Swapping residues in an antibody against an HNH nuclease domain protein

The target is an HNH nuclease domain-containing protein from Bacillota, possibly a single domain of it: MFDYYHRKWKKKQKHILRLDKYKDRVAAMYGRTEEATTVHHIYPAEEYPEYAWCDWNLISVSQGSHNKLENRKTGELTVLGRQLMDITIPGRDWRNKA

The starting antibody Fv, numbered sequentially along each chain, is: VH: DVQLQESGPSLVKPSQTLSLTCSVTGDSIRNGRWSWIRKFPGNRLEYMGYVLGNGFTDYNPSLKSRISITRDTSKNQYYLDLNSVTTEDTATYYCANDSKGYWGQGTLVTVSA VL: DIVLTQSPATLSVTPGNSVSLSCRASQSVSSYLHWYQQKSHESPRLLIKAASKLMSGIPSRFSGSGSGTDFTLSINSVETEDFGMYFCQQIVTEPRTFGGGTKLEIK

Backbone model:
């Protein structure tokens, strides 16, 4: 359903990484500084296609953090991934503190 | 094996509030989006709105001033309140997780004096 | 709102023949379109999700195709159990919307 290989998604992914200054925003929640290499859908794109392109639903992560949020075999959210989704309010700009 | 079941009154008087409950078994409403959808006489379907497990809601603008959707994760239930009903609100009401294809059996609610 | 226009409104067919049902969207929904069957006094049954993905338990004579604005549900060799209403639904733009339906009936 969601095409992670589409040219438009690659551009969006780069935009999000730049917004996050190429830092793993999940690792930062635990006080660690790690470089982000990919972008994670907080609300999964297949279940929430309406959120798939929204900046508030996209978060820069390292592969290590990504593996903690999503099960590689099934693509389902882990407990940590669900906790992140639960605290994320649709439409709220969590990056903009002003 | 996920099942959704609507419950509530089948007859409501104009100007009153229509209140329905959806009971969900086989899945936790903490995950996914949980919707109310109605079917009017003449087979027109209208998406009314949804609630997420964290309580966030989004309503069809046509109903926004009259609709409230809430949930109780401890009971695994979610609810519809539609205020100030008229005869035009007569419809079969479904609860659904339509992203996954889960639908309740539907309940006919007639609004009549 | 995205308007989904289904055609024809009624389709009469002899069992054994094949049919195609159309759903046209007023703007692109990419591939985010569901197809439902609804028989009298039953809830909608999801046949096809995401334009072309056949749901588990749905007979293989059903198939879906299309993307963007033009979508087709095909039923190869219609059986008597297939008669009823068919709806499309877009799931990408709020509010989610449904087509007006196609009634599939015996000729």
């Amino acid at each position: 359903m969601f095409d992670y290989y589409h040219r438009k998604w690659k551009k969006k992914q780069k935009h999000i990484l730049r917004l996050d200054k190429y830092k793993d925003r999940v690792a930062a929640m635990y006080g660690r500084t790690e470089e982000a290499t990919t972008v994670h859908h907080i609300y999964p794109a297949e279940e929430y296609p309406e959120y798939a392109w929204c900046d508030w639903n996209l978060i820069s992560v390292s592969q290590g953090s990504h593996n903690k949020l999503e099960n590689r075999k099934t693509g389902e959210l882990t407990v940590l991934g669900r906790q992140l989704m639960d605290i994320t309010i649709p439409g709220r700009d969590w990056r903009n503190k002003a | 094996d996920v099942q959704l079941q609507e419950s509530g009154p089948s007859l409501v008087k104009p100007s009153q509030t229509l209140s329905l409950t959806c009971s969900v078994t086989g899945d936790s409403i903490r995950n996914g989006r949980w919707s109310w959808i109605r079917k009017f006489p003449g087979n027109r379907l209208e998406y009314m709105g949804y609630v997420l497990g964290n309580g966030f809601t989004d309503y069809n603008p046509s109903l926004k001033s009259r609709i409230s959707i809430t949930r109780d994760t401890s009971k695994n239930q979610y609810y519809l309140d539609l205020n100030s009903v008229t005869t035009e609100d007569t419809a079969t009401y479904y609860c659904a997780n339509d992203s996954k294809g889960y639908w309740g059996q539907g309940t006919l609610v007639t609004v009549s004096a | 709102d995205i308007v989904l226009t289904q055609s024809p409104a009624t389709l009469s067919v002899t069992p054994g023949n094949s049919v195609s049902l159309s759903c046209r969207a007023s703007q692109s929904v990419s591939s985010y379109l569901h197809w439902y069957q609804q028989k009298s006094h039953e809830s909608p049954r999801l046949l096809i999700k995401a334009a072309s993905k056949l749901m588990s338990g749905i007979p293989s004579r059903f198939s879906g195709s299309g993307s963007g604005t033009d979508f087709t549900l095909s039923i190869n060799s219609v059986e008597t159990e297939d008669f009823g209403m068919y709806f499309c639904q877009q799931i990408v733009t709020e509010p989610r919307t449904f087509g007006g339906g196609t009634k599939l009936e015996i000729k």

All structures and outcomes here come from computation, not from experiment.

Does swapping heavy-chain N54→R and light-chain R96→K improve predicted recognition of the target? No, it falls far below that of the starting design. Heavy-chain N54 hydrogen-bonds to target Y43 and the D86 backbone, while light-chain R96 forms a salt bridge with target E50. The variant cannot be placed reliably on the target, and either swap could be responsible. The starting design remains the parent, the best design so far, on which each round builds.

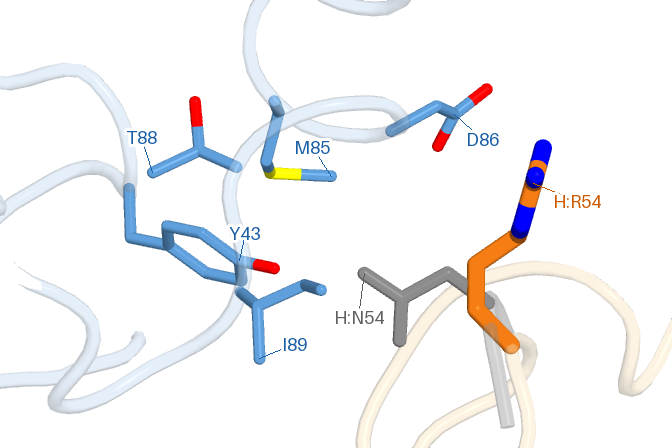
Heavy-chain N54→R near target Y43, D86 and T88, with the old side chain gray, the new one orange and target residues blue. Only one of the repeated predictions is pictured each time, with dashes for its possible hydrogen bonds; the description keeps to bonds found in a majority of the models.

Does heavy-chain Y50→L compromise predicted recognition? Yes, severely, and the swap is dropped. The parent's tyrosine hydrogen-bonds to target Y51. Leucine is shorter and has no polar group to make that bond, which may be why no dependable binding position emerges.

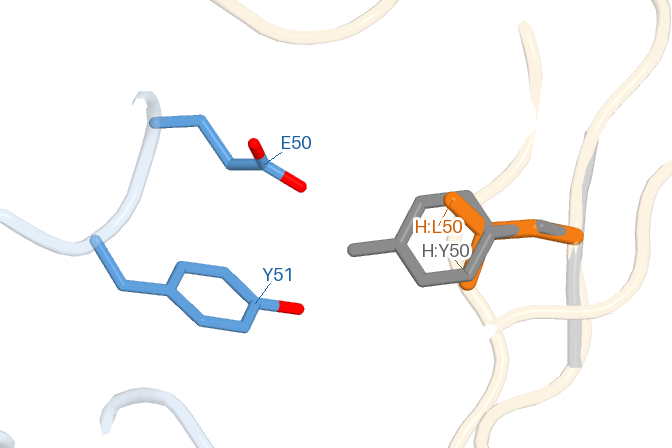
Heavy-chain Y50→L, overlaid on the parent's pose, beside target E50 and Y51.

Is the variant with heavy-chain R30→T and L52→V predicted to bind worse than the parent? Yes, far worse, so the parent stays. Heavy-chain R30 forms a salt bridge with target D86, and heavy-chain L52 rests against target Y43 and P90. The swaps remove a charge and shorten a hydrophobic side chain. Either could matter, but the variant's placement is too uncertain to tell.

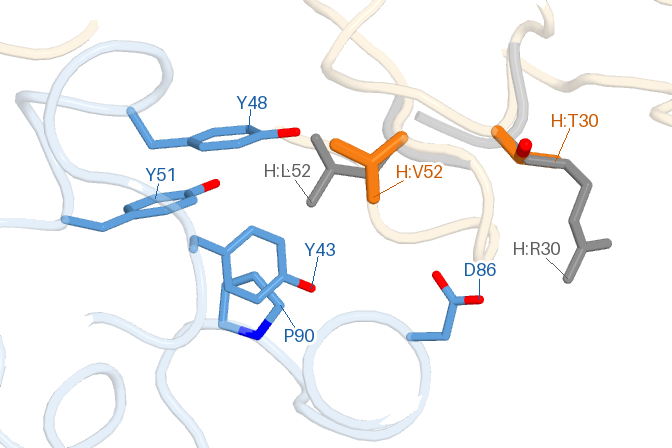
Heavy-chain R30→T and L52→V, overlaid on the parent's pose, with target Y43, D86 and P90.

Are heavy-chain N31→S and light-chain V92→T bad news for binding? No, predicted binding rises, and this variant becomes the parent. Serine keeps the hydrogen bond that asparagine makes to target R82. Valine lies against target P49, whereas the more polar threonine only grazes target E50. These small changes do not clearly explain the gain, and neither swap can be credited alone.

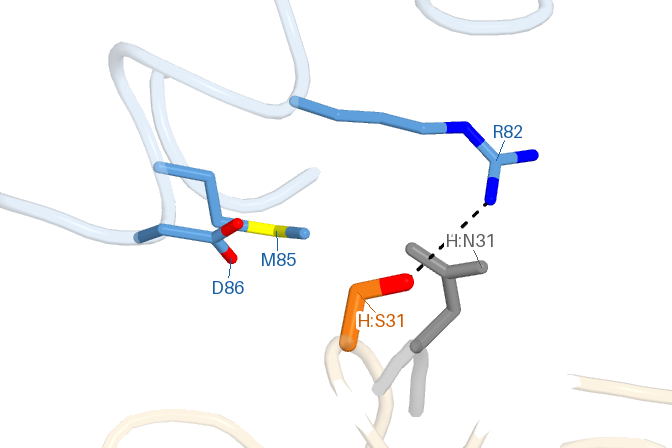
Heavy-chain N31→S beside target R82, M85 and D86.

Is heavy-chain R30→Y expected to enhance affinity, reduce it or be neutral? It sharply reduces predicted affinity and is discarded. In the current parent, the arginine only brushes target D86, and the tyrosine does the same, so the contacts do not explain the loss. A positive charge near that aspartate may help even without a close salt bridge.

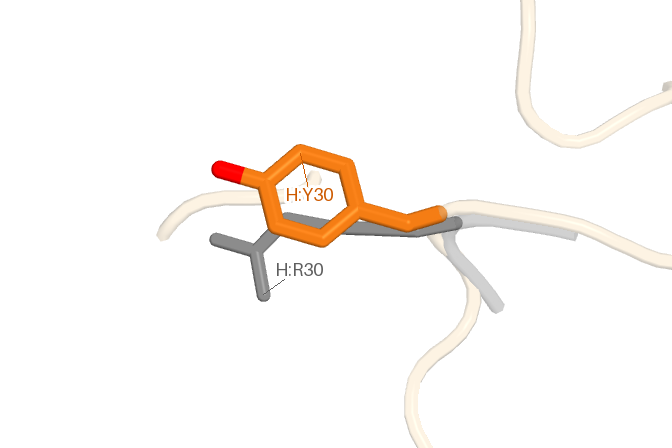
Heavy-chain R30→Y, with no target residue near enough to be drawn.

Does light-chain I91→L improve recognition of the target? Yes, predicted recognition improves, and the leucine is carried forward. Isoleucine sits against target P49, while leucine makes only glancing contact with target P49 and E50. Closer packing therefore cannot explain the gain, although leucine's different branching may be easier to accommodate.

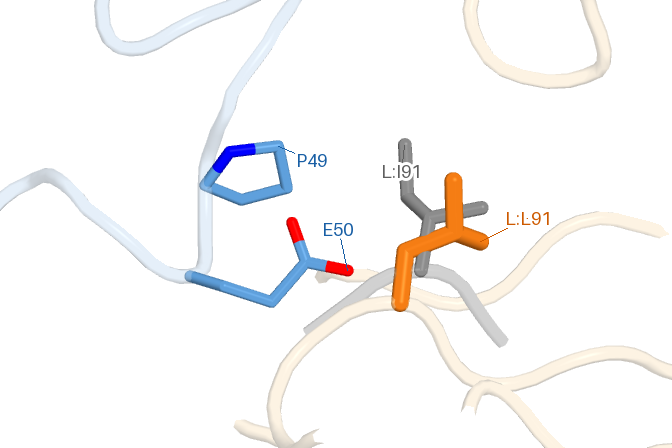
Light-chain I91→L beside target P49 and E50.

Does heavy-chain L52→M compromise recognition? Yes, predicted recognition drops steeply, and leucine stays. Methionine keeps the contact with target Y43 but trades target P90 for Y51, and the heavy-chain G32 backbone loses its hydrogen bond to target Y48. Light-chain L91 settles against target P49 and light-chain R96 gains a hydrogen bond to the target E47 backbone, yet these do not compensate. Leucine's shape seems better suited to spanning target Y43 and P90.

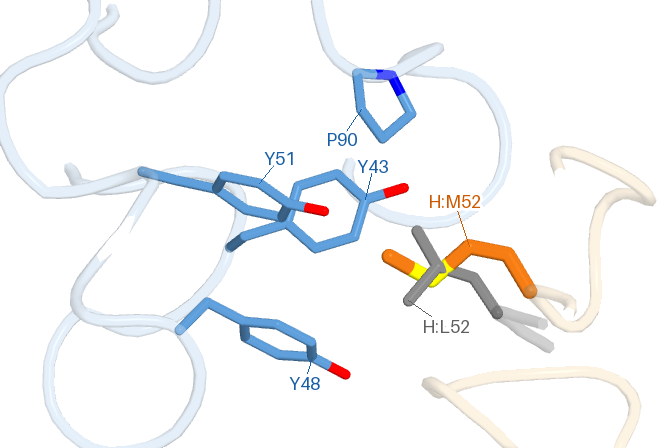
Heavy-chain L52→M among target Y43, Y48, Y51 and P90.

Is the heavy-chain F56→L variant a worse binder than the parent? Yes, it is predicted to be much worse and is set aside. Phenylalanine covers target I89 and P90, while the leucine variant has no trustworthy pose. Aromatic rings often stack well on proline, so hydrophobicity alone may not be enough here.

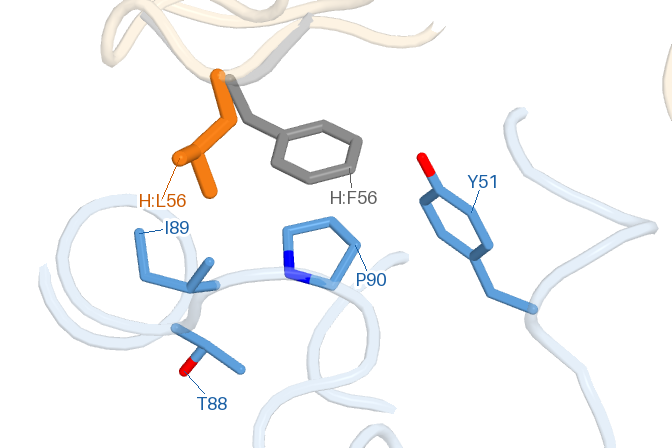
Heavy-chain F56→L, overlaid on the parent's pose, near target I89 and P90.

Is light-chain L91→W bad news for binding? Yes, predicted binding suffers badly, and the parent stands. Tryptophan presses against target P49 and E50, which leucine only skims, and the antibody shifts. Heavy-chain S99 gains a hydrogen bond to target E50, but heavy-chain Y50 loses its bond to target Y51, and heavy-chain N54 loses its packing and backbone bond with target D86. The added bulk appears to pull the heavy chain away from more valuable contacts.

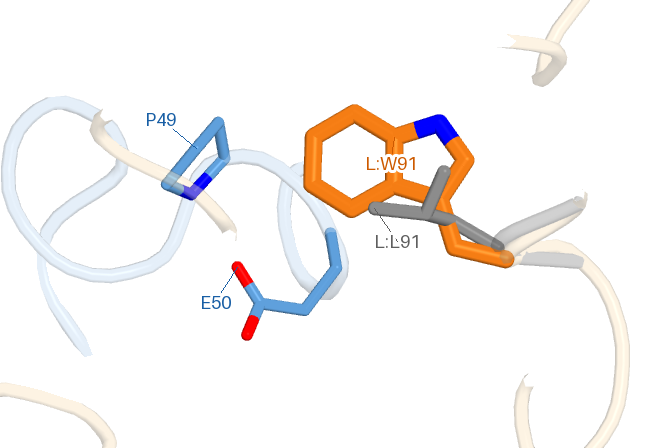
Light-chain L91→W beside target P49 and E50, with the parent overlaid on the variant's pose.

Do heavy-chain N54→D and K100→L together enhance affinity, reduce it or leave it alone? They greatly reduce predicted affinity, and neither is kept. Heavy-chain N54 hydrogen-bonds to target Y43 and the backbone of D86 and T88, while heavy-chain K100 lies against target E47. Aspartate lacks asparagine's hydrogen-bond donor, and both swaps make the antibody more negative beside acidic target residues. Either could hurt, but there is no reliable complex to inspect.

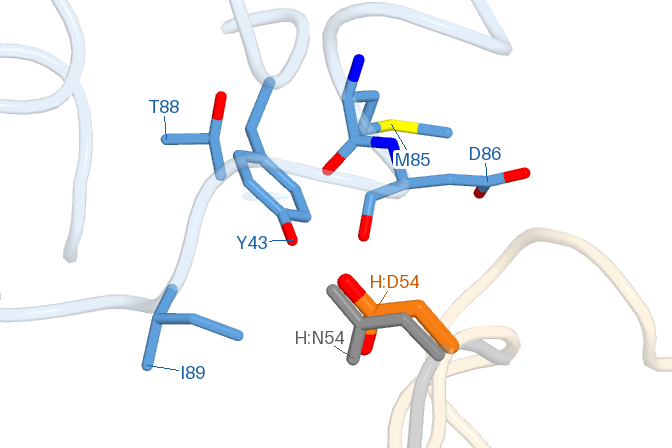
Heavy-chain N54→D, overlaid on the parent's pose, near target Y43, D86 and T88.

Does pairing heavy-chain F56→M with light-chain T93→N improve recognition? No, predicted recognition is far worse, and both are dropped. The parent's phenylalanine meets target I89 and P90, its threonine hardly reaches target E50, and the variant's contacts are uncertain. Losing the ring would fit the heavy-chain F56→L result, though this round cannot separate the swaps.

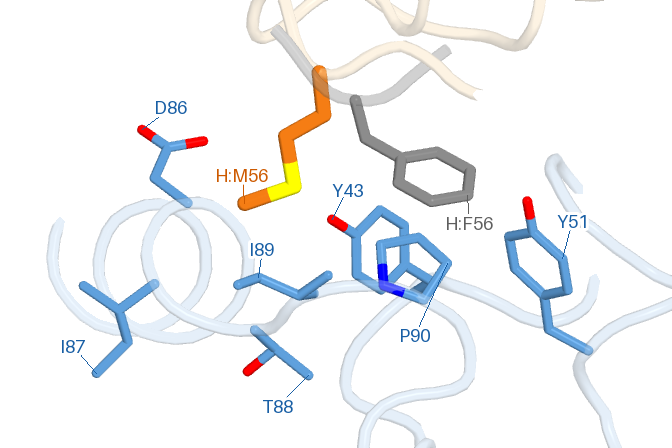
Heavy-chain F56→M near target Y43, Y51, I89 and P90.

Does light-chain L91→G compromise predicted recognition? Yes, greatly, so leucine remains. Glycine removes the side chain that lightly touches target P49 and E50, and no convincing pose is found. Leucine may fill space or steady its loop in a way that flexible glycine cannot.

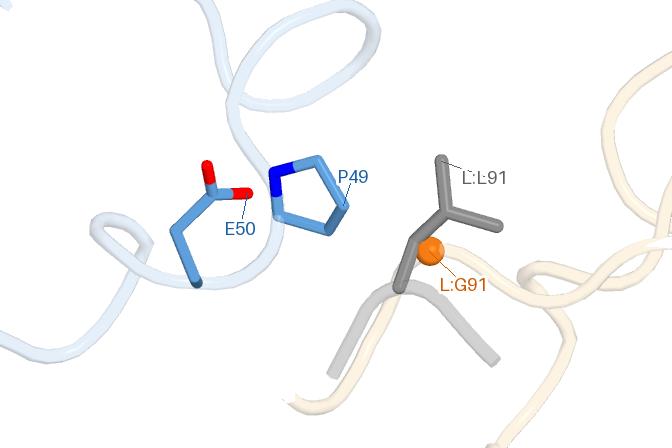
Light-chain L91→G beside target P49 and E50.

Is the heavy-chain S99→Y variant worse at binding than the parent? No, it is predicted to be about equivalent, and the parent is retained. Serine touches target E47 and hydrogen-bonds to its backbone. Tyrosine gives up that bond but lies across target E46 and E47, so broader packing may offset the loss.

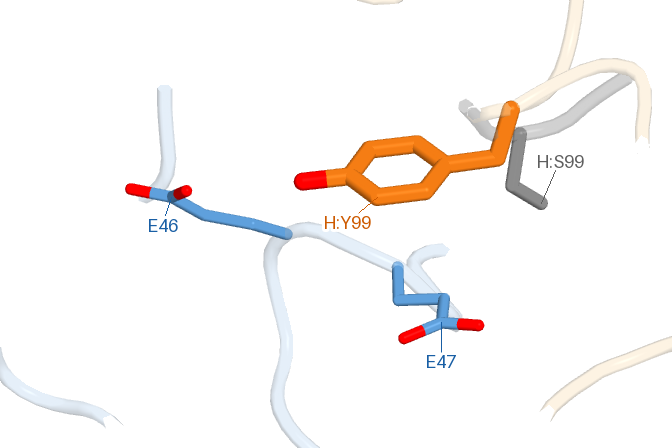
Heavy-chain S99→Y beside target E46 and E47.

Do heavy-chain Y50→W and light-chain Y32→I spell trouble for binding? Yes, predicted binding falls a long way, and both tyrosines stay. Heavy-chain Y50 hydrogen-bonds to target Y51, and light-chain Y32 leans on target P49. The swaps alter the hydrogen-bonding group at one site and remove a ring at the other. The variant has no credible placement, and the blame cannot be divided.

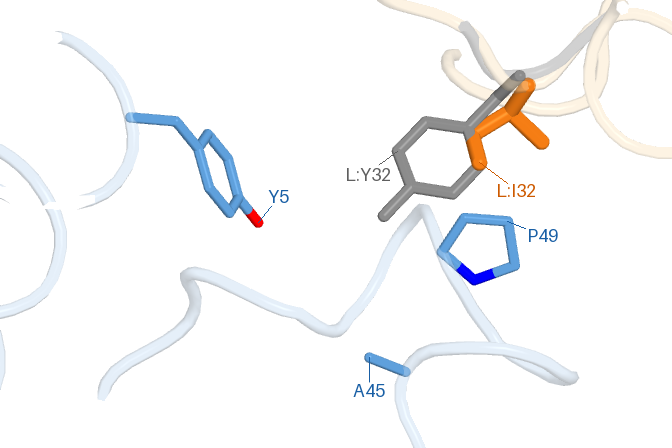
Light-chain Y32→I, overlaid on the parent's pose, near target Y5, A45 and P49.

Is heavy-chain L52→Q affinity-enhancing, affinity-reducing or neutral? It is predicted to be strongly affinity-reducing and is not kept. Glutamine leaves leucine's partners, target Y43 and P90, to touch target Y48 and hydrogen-bond to Y51. The antibody shifts, with heavy-chain R33 bonding to target Y51 and heavy-chain S99 meeting target P49. Meanwhile, heavy-chain Y50 loses its bond to target Y51, heavy-chain N54 loses its hold on target D86, and heavy-chain D27 approaches the like-charged target E47. The new polar contacts seem a poor trade for the original fit.

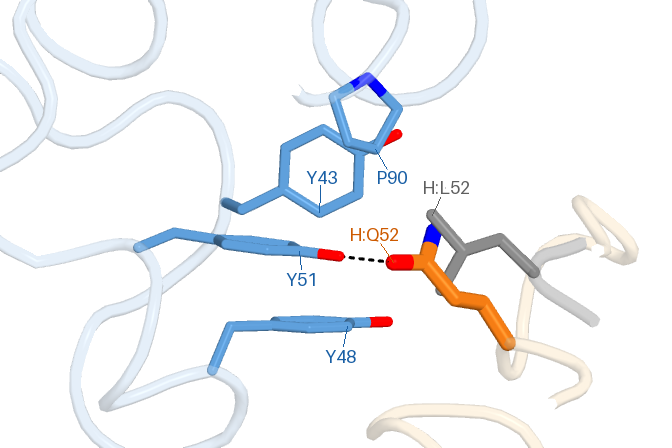
Heavy-chain L52→Q among target Y43, Y48, Y51 and P90.

Does heavy-chain S99→D improve recognition? No, predicted recognition worsens sharply, and serine stays. Serine bonds to the target E47 backbone, whereas the aspartate variant cannot be positioned with confidence. Since tyrosine loses that bond at no clear cost, repulsion from target E47 is the likelier explanation.

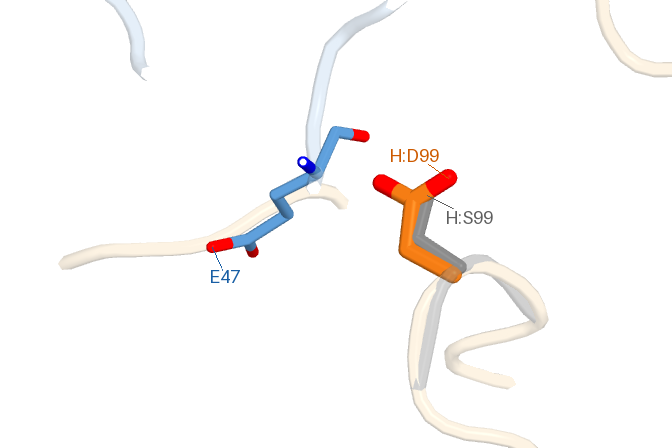
Heavy-chain S99→D, overlaid on the parent's pose, beside target E47.

Does heavy-chain Y50→F compromise recognition? Yes, the predicted loss is large, and the parent is unchanged. Phenylalanine keeps the ring and lacks only the hydroxyl that bonds to target Y51, yet no dependable pose remains. Together with the leucine result, this suggests that the hydroxyl itself matters.

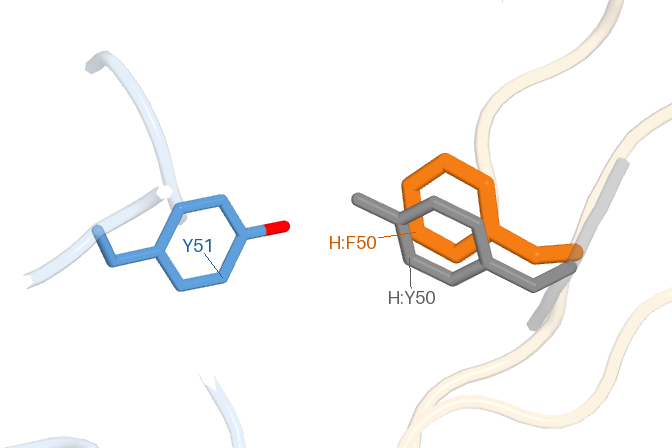
Heavy-chain Y50→F beside target Y51.

Is the light-chain E94→P variant worse at binding than the parent? No, it is predicted to be better and becomes the parent. Glutamate holds a negative charge against target E50, while proline keeps the contact without the charge, probably relieving repulsion. Heavy-chain S31 gains a hydrogen bond to target D86, as does heavy-chain R33 to the target E47 backbone. The gain comes despite losing the light-chain R96 salt bridge to target E50, the heavy-chain G32 backbone bond to target Y48, and the packing of heavy-chain N54 against target D86.

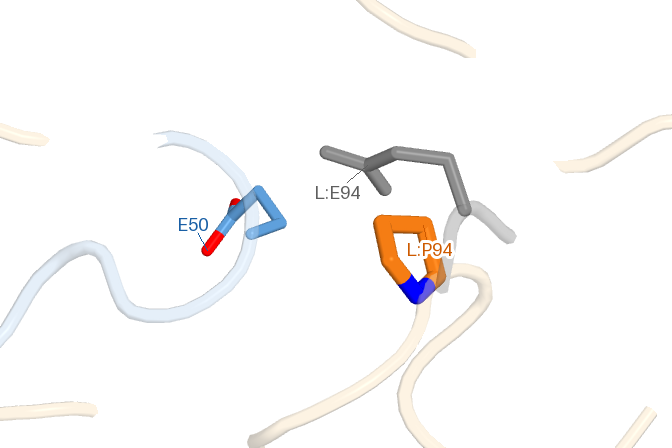
Light-chain E94→P beside target E50.

The best design overall carries heavy-chain N31→S and light-chain I91→L, V92→T and E94→P. Its interface is confidently modelled, and it is predicted to bind far better than the starting design.

Its sequence is: VH: DVQLQESGPSLVKPSQTLSLTCSVTGDSIRSGRWSWIRKFPGNRLEYMGYVLGNGFTDYNPSLKSRISITRDTSKNQYYLDLNSVTTEDTATYYCANDSKGYWGQGTLVTVSA VL: DIVLTQSPATLSVTPGNSVSLSCRASQSVSSYLHWYQQKSHESPRLLIKAASKLMSGIPSRFSGSGSGTDFTLSINSVETEDFGMYFCQQLTTPPRTFGGGTKLEIK

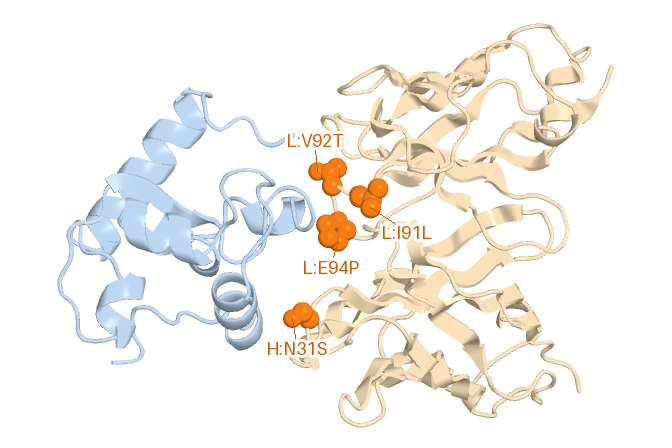
The whole final complex, with the target pale blue, the antibody pale orange and side chains that differ from the start as orange spheres.

Against this target, the predictions favor a closely fitted second heavy-chain binding loop. Heavy-chain Y50 offers a hydroxyl to target Y51, heavy-chain L52 fits against target Y43 and P90, and heavy-chain F56 sets an aromatic ring against target P90. Heavy-chain N54 supplies a neutral amide to target Y43 and the D86 and T88 backbone, though it is only tested in paired swaps.

Around the target's acidic residues, the predictions favor positive or neutral partners. In the best design, heavy-chain R33 and K100 form salt bridges with target E50 and E47 respectively, and the small, polar heavy-chain S31 meets target R82 and D86. Arginine is preferred to tyrosine at heavy-chain 30, and serine or tyrosine serves at heavy-chain 99. Near target P49 and E50, the favored light chain keeps Y32 and has a medium-sized leucine at 91 and an uncharged proline at 94.

The predictions argue against acidic side chains facing target E47 or E50, against very bulky or absent side chains at light-chain 91, and against even conservative swaps at heavy-chain 50, 52 and 56.